# A Nanobody Against a Death-on-Curing Family Protein

The starting design is a 116-residue nanobody set against a death-on-curing family protein from Gammaproteobacteria. All structures and binding effects described here are computed, not measured. Residues are numbered sequentially along each chain, without an antibody numbering scheme.

Target sequence: MDMRKIKMLTIEEVIKIHDDILNNSGGLAGLSLYKSLEAALNRAENYSFYEEVNDLFEIASIYCIAIAQGHLFNDGNKRTAFSVMYNFLEINGYELEAKSKIIVDVMLKVAEKKLTKKELSKWIKENVLTKIIRKQIIQ

Starting nanobody: QVQLVESGGGLVQPGGRLRLSCAASGFTSDIYLMQWYRQSPGTERELVAAIIPANGKADYGDSVKGRFTISRDNAKTTVYLEMNSLKPEDTATYYCSADVGSGQYWGRGTQVTVSS

Predicted structure:
Amino acid sequence: MDMRKIKMLTIEEVIKIHDDILNNSGGLAGLSLYKSLEAALNRAENYSFYEEVNDLFEIASIYCIAIAQGHLFNDGNKRTAFSVMYNFLEINGYELEAKSKIIVDVMLKVAEKKLTKKELSKWIKENVLTKIIRKQIIQ
Amino acid sequence: QVQLVESGGGLVQPGGRLRLSCAASGFTSDIYLMQWYRQSPGTERELVAAIIPANGKADYGDSVKGRFTISRDNAKTTVYLEMNSLKPEDTATYYCSADVGSGQYWGRGTQVTVSS
């Protein structure tokens, strides 16, 4: 048996994802939002650690929910939450693939607290593809 | 106790067909990915095919696309590799693998030999 460690995004990577989204949106509300984003990541990491969550798709859900429902919620938070979740799955060998309309509907439900962690995790499991050539991210 | 047991390997002629099976038992965690790898002496292990048990979606290595089909039977916790149009280059030990998020489990392998 070969042990594989789940790869986590760093706060710097998450901030870069968020900044890329904001650059297309404009604005200077970054510092308060960055603190809110960091707090959301810390909550997700603490929850996963103390609950001993080893389920890759449940970890993805925890990060997505924490960011989408963050203290300073807005439309940018939904896009950041999805992008963080997407990138977390990708560095772990999975590509989330769904129609844009479905993604928007799911993320709206997440932001409105109408989708639980387990329901989101199930949706993720049903909509990922494996990237068979993808072997280096874990190195 | 976790077990992956491959079967169905053998000797076939070029152009022939084989069906490999991989039965999984003893898993207490969800299996997120079932995979077939292969390895010839002196080479690195090559990922051949993968399937996601939760949704049945599959992907294949370029050298086997169109010839091999991976499928699942969740009721039996078993995956299959249907190998058609076999070539001598497909000769290898074929290994089943199960990914549970934190690691991969491996079977002992089954030999496939494609020769005239």
């Amino acid at each position: 048996m070969d042990m594989r460690k789940i790869k986590m995004l760093t706060i710097e990577e998450v901030i870069k994802i968020h900044d890329d989204i904001l650059n297309n949106s404009g604005g200077l509300a970054g510092l308060s939002l960055y603190k809110s984003l960091e707090a959301a990541l810390n909550r997700a990491e603490n929850y996963s650690f103390y609950e001993e969550v080893n389920d890759l798709f449940e970890i993805a859900s925890i990060y997505c929910i924490a960011i989408a429902q963050g203290h300073l919620f807005n439309d940018g938070n939904k896009r950041t939450a999805f992008s963080v979740m997407y990138n977390f799955l990708e560095i772990n060998g999975y590509e989330l693939e769904a129609k844009s309309k479905i993604i928007v509907d799911v993320m709206l439900k997440v932001a409105e607290k109408k989708l639980t962690k387990k329901e989101l995790s199930k949706w993720i499991k049903e909509n990922v593809l494996t990237k068979i050539i993808r072997k280096q991210i874990i190195q | 106790q976790v077990q992956l047991v491959e079967s169905g390997g053998g000797l076939v002629q070029p152009g022939g067909r084989l069906r490999l099976s991989c039965a999984a038992s003893g898993f207490t965690s969800d299996i997120y990915l079932m995979q077939w790898y292969r390895q010839s002496p002196g080479t690195e292990r090559e990922l051949v095919a993968a399937i996601i048990p939760a949704n049945g979606k599959a992907d294949y290595g370029d050298s086997v696309k169109g010839r091999f089909t991976i499928s699942r039977d969740n009721a039996k916790t078993t995956v299959y590799l249907e190998m058609n149009s076999l070539k001598p280059e497909d000769t290898a030990t074929y290994y089943c693998s199960a990914d549970v998020g934190s690691g991969q489990y491996w079977g002992r392998g089954t030999q496939v030999t494609v020769s005239s």

The nanobody's CDR3 loop runs along the target's N-terminus, from M1 to R4. CDR1 reaches the target's helical residues D55, F57 and K125, while CDR2 lies against the target's K125 to I132, a stretch that passes from helix through strand to loop. This design is the first lead, and each mutant is made from, and compared with, the current lead.

## 1. Y32V, G103N and Q104N

Binder Y32, in CDR1, hydrogen-bonds to target D55 and packs against D55 and F57. In CDR3, G103 grazes the target's N-terminus and Q104 pairs backbones with target D2. The changes are predicted to leave stability about the same, and the lead stays. The mutant has no reliable pose, so offsetting effects cannot be excluded.

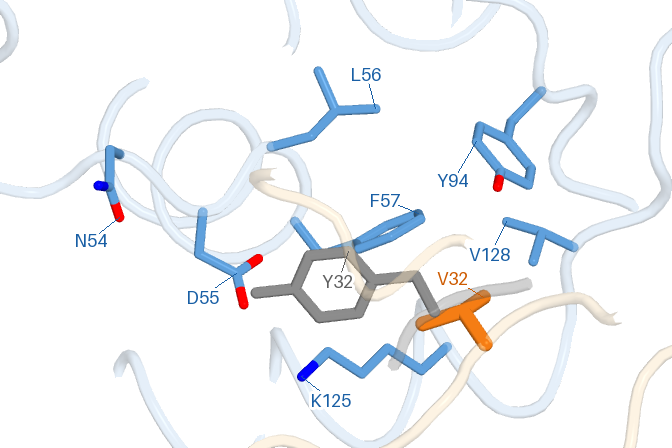
Y32V near target D55, F57 and Y94, with the old side chain gray, the new one orange and target residues blue. These views use one predicted model apiece and draw its polar contacts as dashes; the text follows the consensus of the predictions, so the two can differ.

## 2. D59H

Binder D59, in CDR2, rests against target I132 and hydrogen-bonds to its backbone. Histidine is predicted to destabilize the complex. Its placement is uncertain, but a neutral ring may be a poorer partner for that backbone than a compact carboxylate.

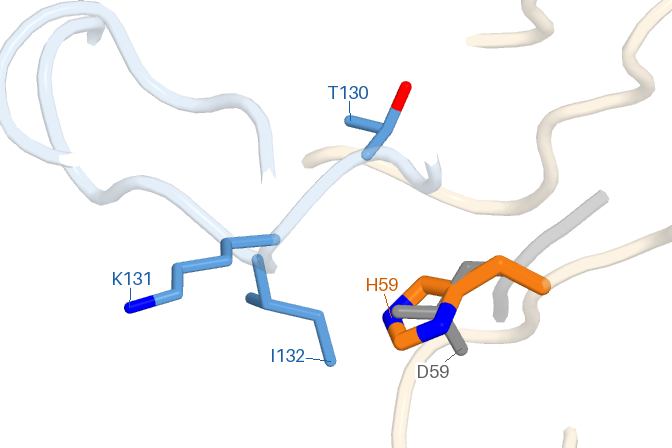
D59H beside target T130, K131 and I132.

## 3. Y32K and A54L

This mutant replaces the binder tyrosine that touches target D55 and F57, and enlarges CDR2's A54, which packs against target K125. The result is a predicted loss, without a dependable pose. Lysine might be repelled by target K125, or leucine might crowd the helix.

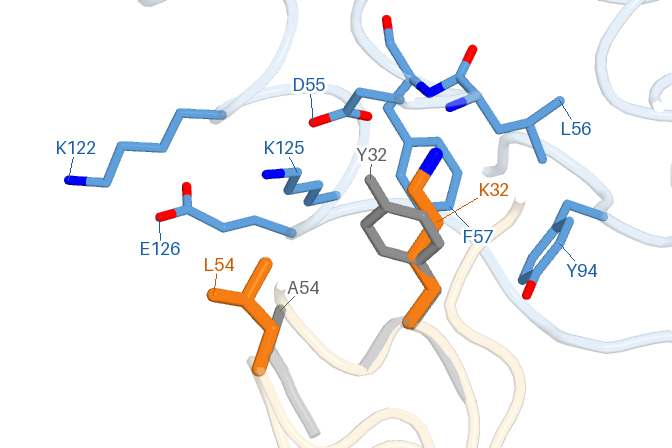
Y32K and A54L, laid onto the lead's pose, near target D55, F57, K125 and E126.

## 4. K57L and D59H

Binder K57 lies against target L129, and D59 bonds to the backbone of target I132. Changing both is predicted to destabilize the complex, and the new contacts are unresolved. Since D59H is unfavorable alone, the result says little about leucine.

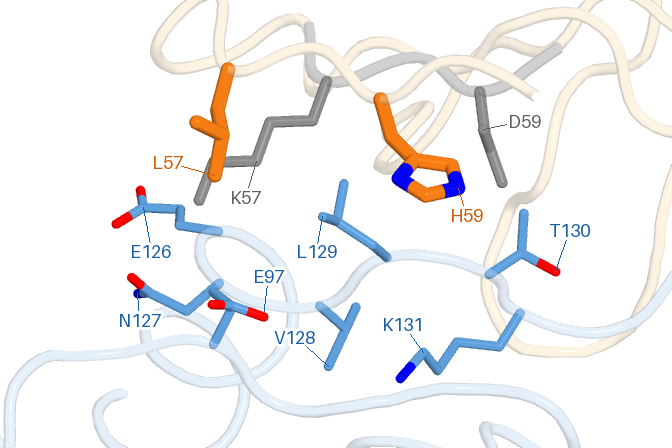
K57L and D59H near target E97, L129, T130 and K131.

## 5. N55L, K57W and S102W

In CDR2, N55 hydrogen-bonds to the target backbone at K125, E126 and V128, and K57 touches target L129. In CDR3, S102 pairs backbones with target R4. A predicted loss follows, with no trustworthy pose. Leucine cannot form asparagine's side-chain hydrogen bonds, though either bulky tryptophan could also be responsible.

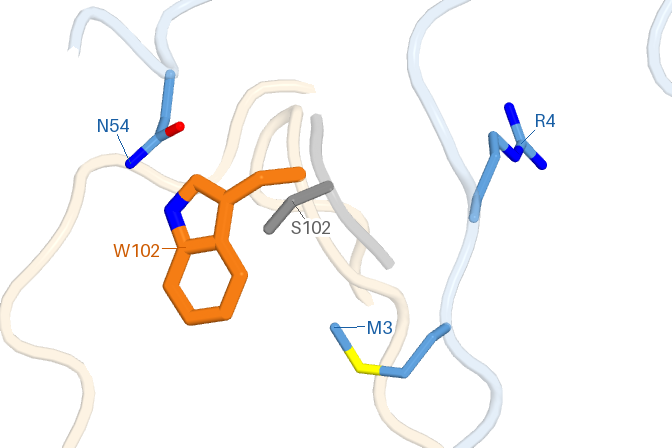
S102W, laid onto the lead's pose, near target M3, R4 and N54.

## 6. D30A and Y105M

CDR1's D30 forms a salt bridge with target K125 but also sits near the like charge of target D55. CDR3's Y105 packs against target M1. Together the changes are predicted to destabilize the complex. The pose is uncertain; losing the salt bridge or the aromatic packing may outweigh any relief from repulsion.

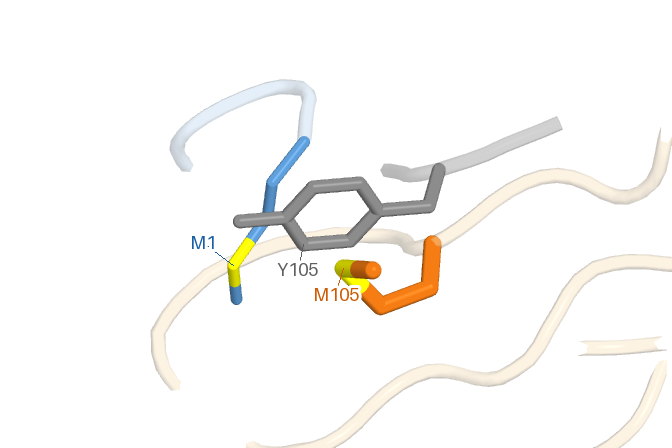
Y105M beside target M1.

## 7. A54V and S102R

Binder A54 touches target K125, and binder S102 makes a backbone hydrogen bond with target R4. Enlarging both brings a predicted loss and no clear pose. Like the earlier leucine, valine may be too large at position 54, but neither change is tested alone.

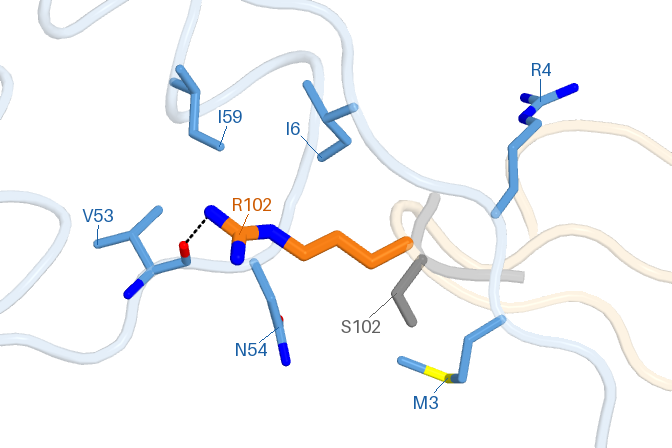
S102R near target M3, R4, I6 and N54.

## 8. Y32K and D59S

These changes remove the binder's tyrosine from target D55 and F57 and its aspartate from target I132. The mutant is predicted to destabilize the complex and cannot be placed reliably. Both positions have figured in earlier losses, so either could contribute.

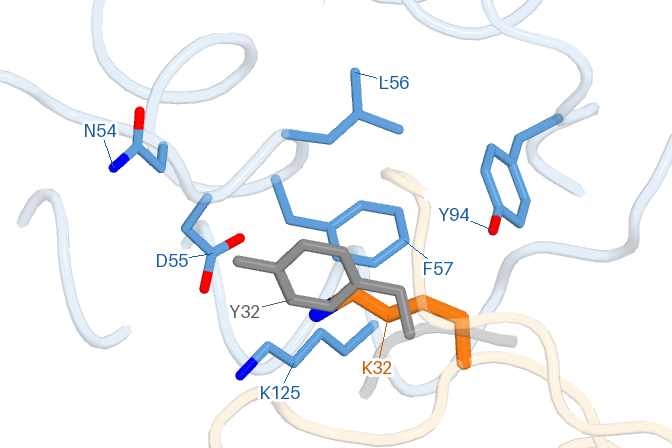
Y32K near target D55, F57 and K125.

## 9. Q104R

Binder Q104 holds target D2 through a backbone-to-backbone hydrogen bond. Arginine gives a predicted loss, with its contacts undetermined. The old contact does not explain this, since arginine has the same backbone, although repulsion from target R4 is possible.

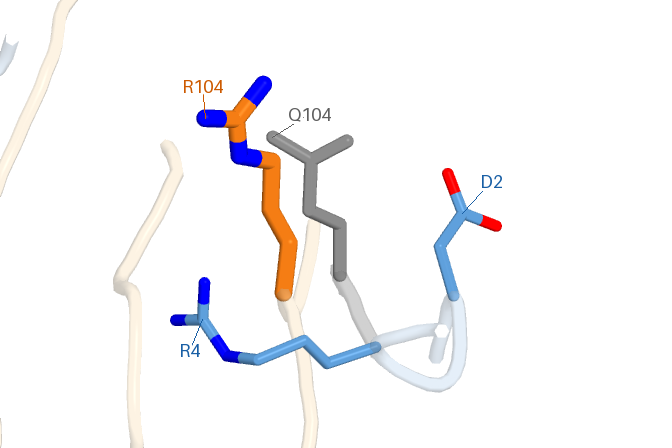
Q104R beside target D2 and R4.

## 10. I52E and S102N

CDR2's I52 packs against target V128 and L129, while binder S102 pairs with the backbone of target R4. The combination is predicted to destabilize the complex. No firm pose emerges, but burying a negative charge against the strand could be costly. The lead is still the starting design.

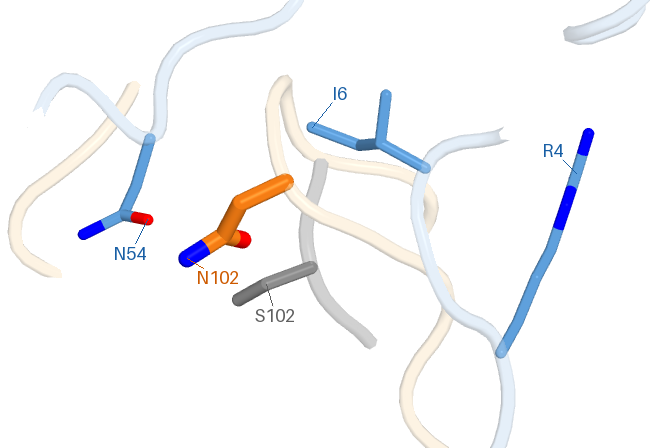
S102N near target R4, I6 and N54.

## 11. Y32N

Binder Y32, which hydrogen-bonds to target D55 and packs against D55 and F57, is here changed alone. Asparagine is predicted to stabilize the complex, and this mutant becomes the current lead.

N32 keeps the hydrogen bond to target D55 and the contact with F57, while binder N55 loses its bond to the backbone of target E126. The contacts alone do not account for the gain. A smaller side chain that still hydrogen-bonds may simply fit better.

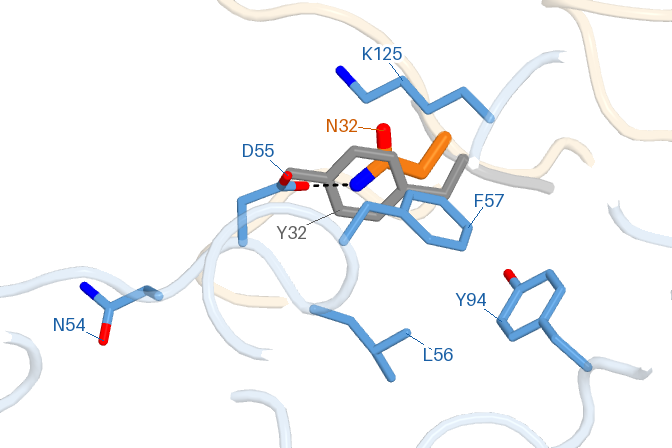
Y32N near target D55, F57, Y94 and K125.

## 12. N32L and G101K

Binder N32 bonds to target D55 and touches F57. CDR3's G101 only brushes target R4, I6, N54 and D55. The predicted loss is large, and no credible pose results. Leucine gives up the polar contact, while lysine may not fit where the loop has a glycine; their shares cannot be separated.

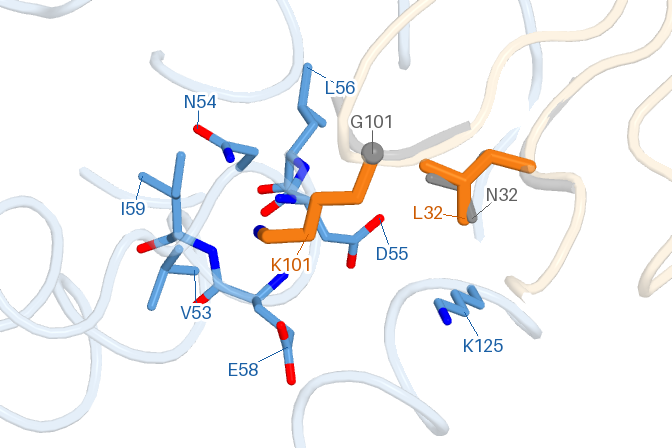
N32L and G101K, laid onto the lead's pose, near target V53, N54, D55 and K125.

## 13. L33N and G103L

CDR1's L33 packs against target T130, and CDR3's G103 makes only glancing contact with target M1 to R4. The pair yields a predicted gain and is carried into the lead.

N33 hydrogen-bonds to target Y94 and T130 and packs against Y94, while L103 packs against target M1 and M3. Binder N55 regains its bond to target E126, and binder K57 forms a salt bridge with target E97, although binder I52 and D59 lose their packing on T130. Either change could help: an amide suits the target's hydroxyl groups, and leucine suits its methionines.

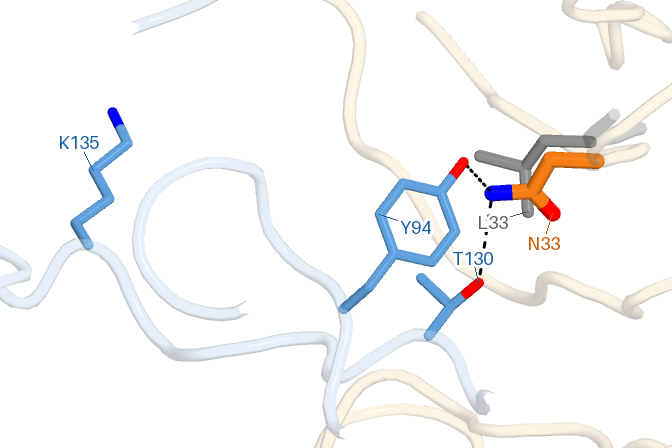
L33N beside target Y94 and T130.

## 14. N55Y

Binder N55 hydrogen-bonds to the target backbone at K125, E126 and V128, where helix gives way to strand. Tyrosine is predicted to destabilize the complex severely. Its pose is unresolved, but the ring probably cannot reproduce the small amide's close bonding, consistent with the loss in the mutant containing N55L.

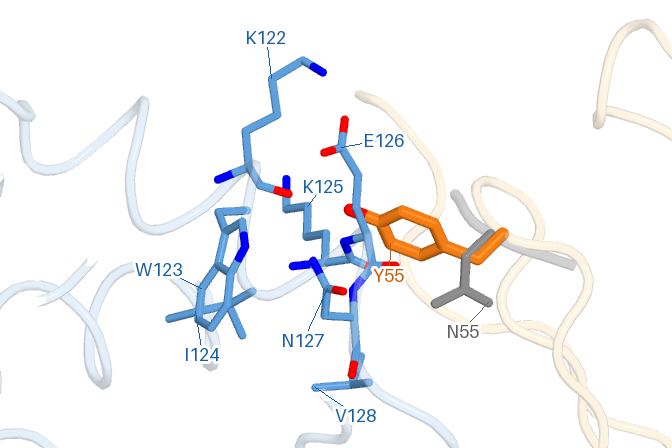
N55Y, laid onto the lead's pose, near target K125, E126, N127 and V128.

## 15. I51V, I52N and S102R

In CDR2, I51 has no steady target contact, and I52 packs against target Y94, V128 and L129. CDR3's S102 pairs backbones with target R4. The changes are predicted to stabilize the complex, and all three enter the lead.

V51 just reaches target L129. N52 hydrogen-bonds to the target backbone at K125, E126 and V128, offering a neutral donor that the earlier glutamate lacks. R102 keeps the pairing with target R4, packs against M3 and I6, bonds to the backbone of S48 and E51, and forms a salt bridge with D55. No single change can be credited. S102R also appears in the predicted loss with A54V, so its value may depend on the accompanying residues.

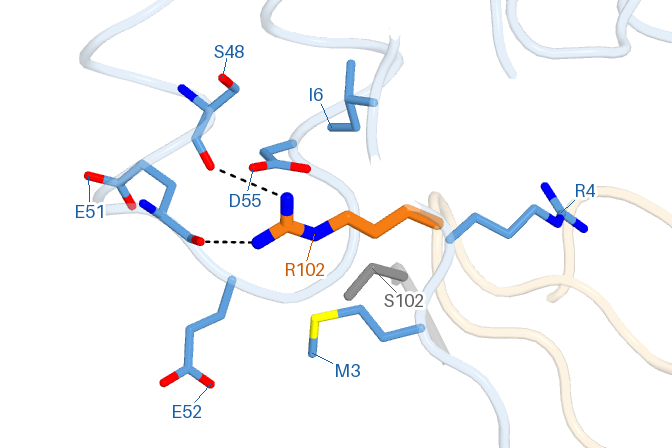
S102R among target M3, R4, I6, S48, E51 and D55.

## What the target wants

The best design carries Y32N, L33N, I51V, I52N, S102R and G103L. It shows a large predicted gain over the start, and its interface is modelled with confidence.

Final nanobody: QVQLVESGGGLVQPGGRLRLSCAASGFTSDINNMQWYRQSPGTERELVAAVNPANGKADYGDSVKGRFTISRDNAKTTVYLEMNSLKPEDTATYYCSADVGRLQYWGRGTQVTVSS

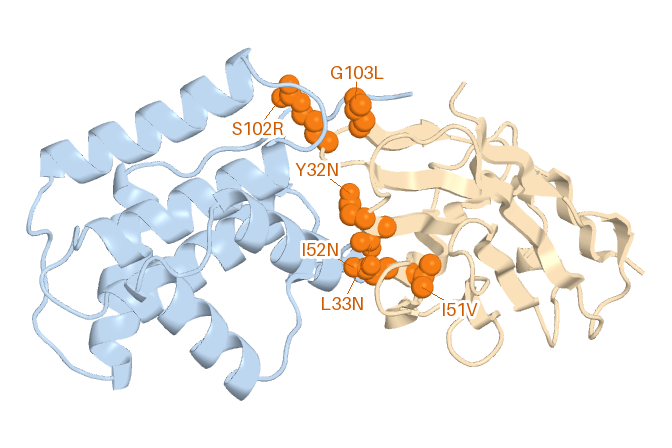
The final complex, with the target pale blue, the binder pale orange and side chains that differ from the start as orange spheres.

The predictions favor small, neutral amides at binder positions 32, 33, 52 and 55. In the final model, N32 bonds to target Y94 instead of D55, and N33 to target V128 and T130. N52 meets the target backbone at the helix end, where N55 now bonds only to E126.

In CDR3, they favor backbone pairing with target D2 and R4, hydrophobic side chains at binder 103 and 105 against the target's N-terminal methionines, and an arginine at 102 reaching target D55. Binder aspartates complement the target's arginines, with D99 meeting R4, and D59 and D62 meeting R134.

The clearest changes to avoid are N55Y, D59H and Q104R, each a predicted loss on its own. Lysine or leucine at binder 32, larger residues at 54, glutamate at 52 and lysine at 101 are also suspect, though they are seen only in combinations.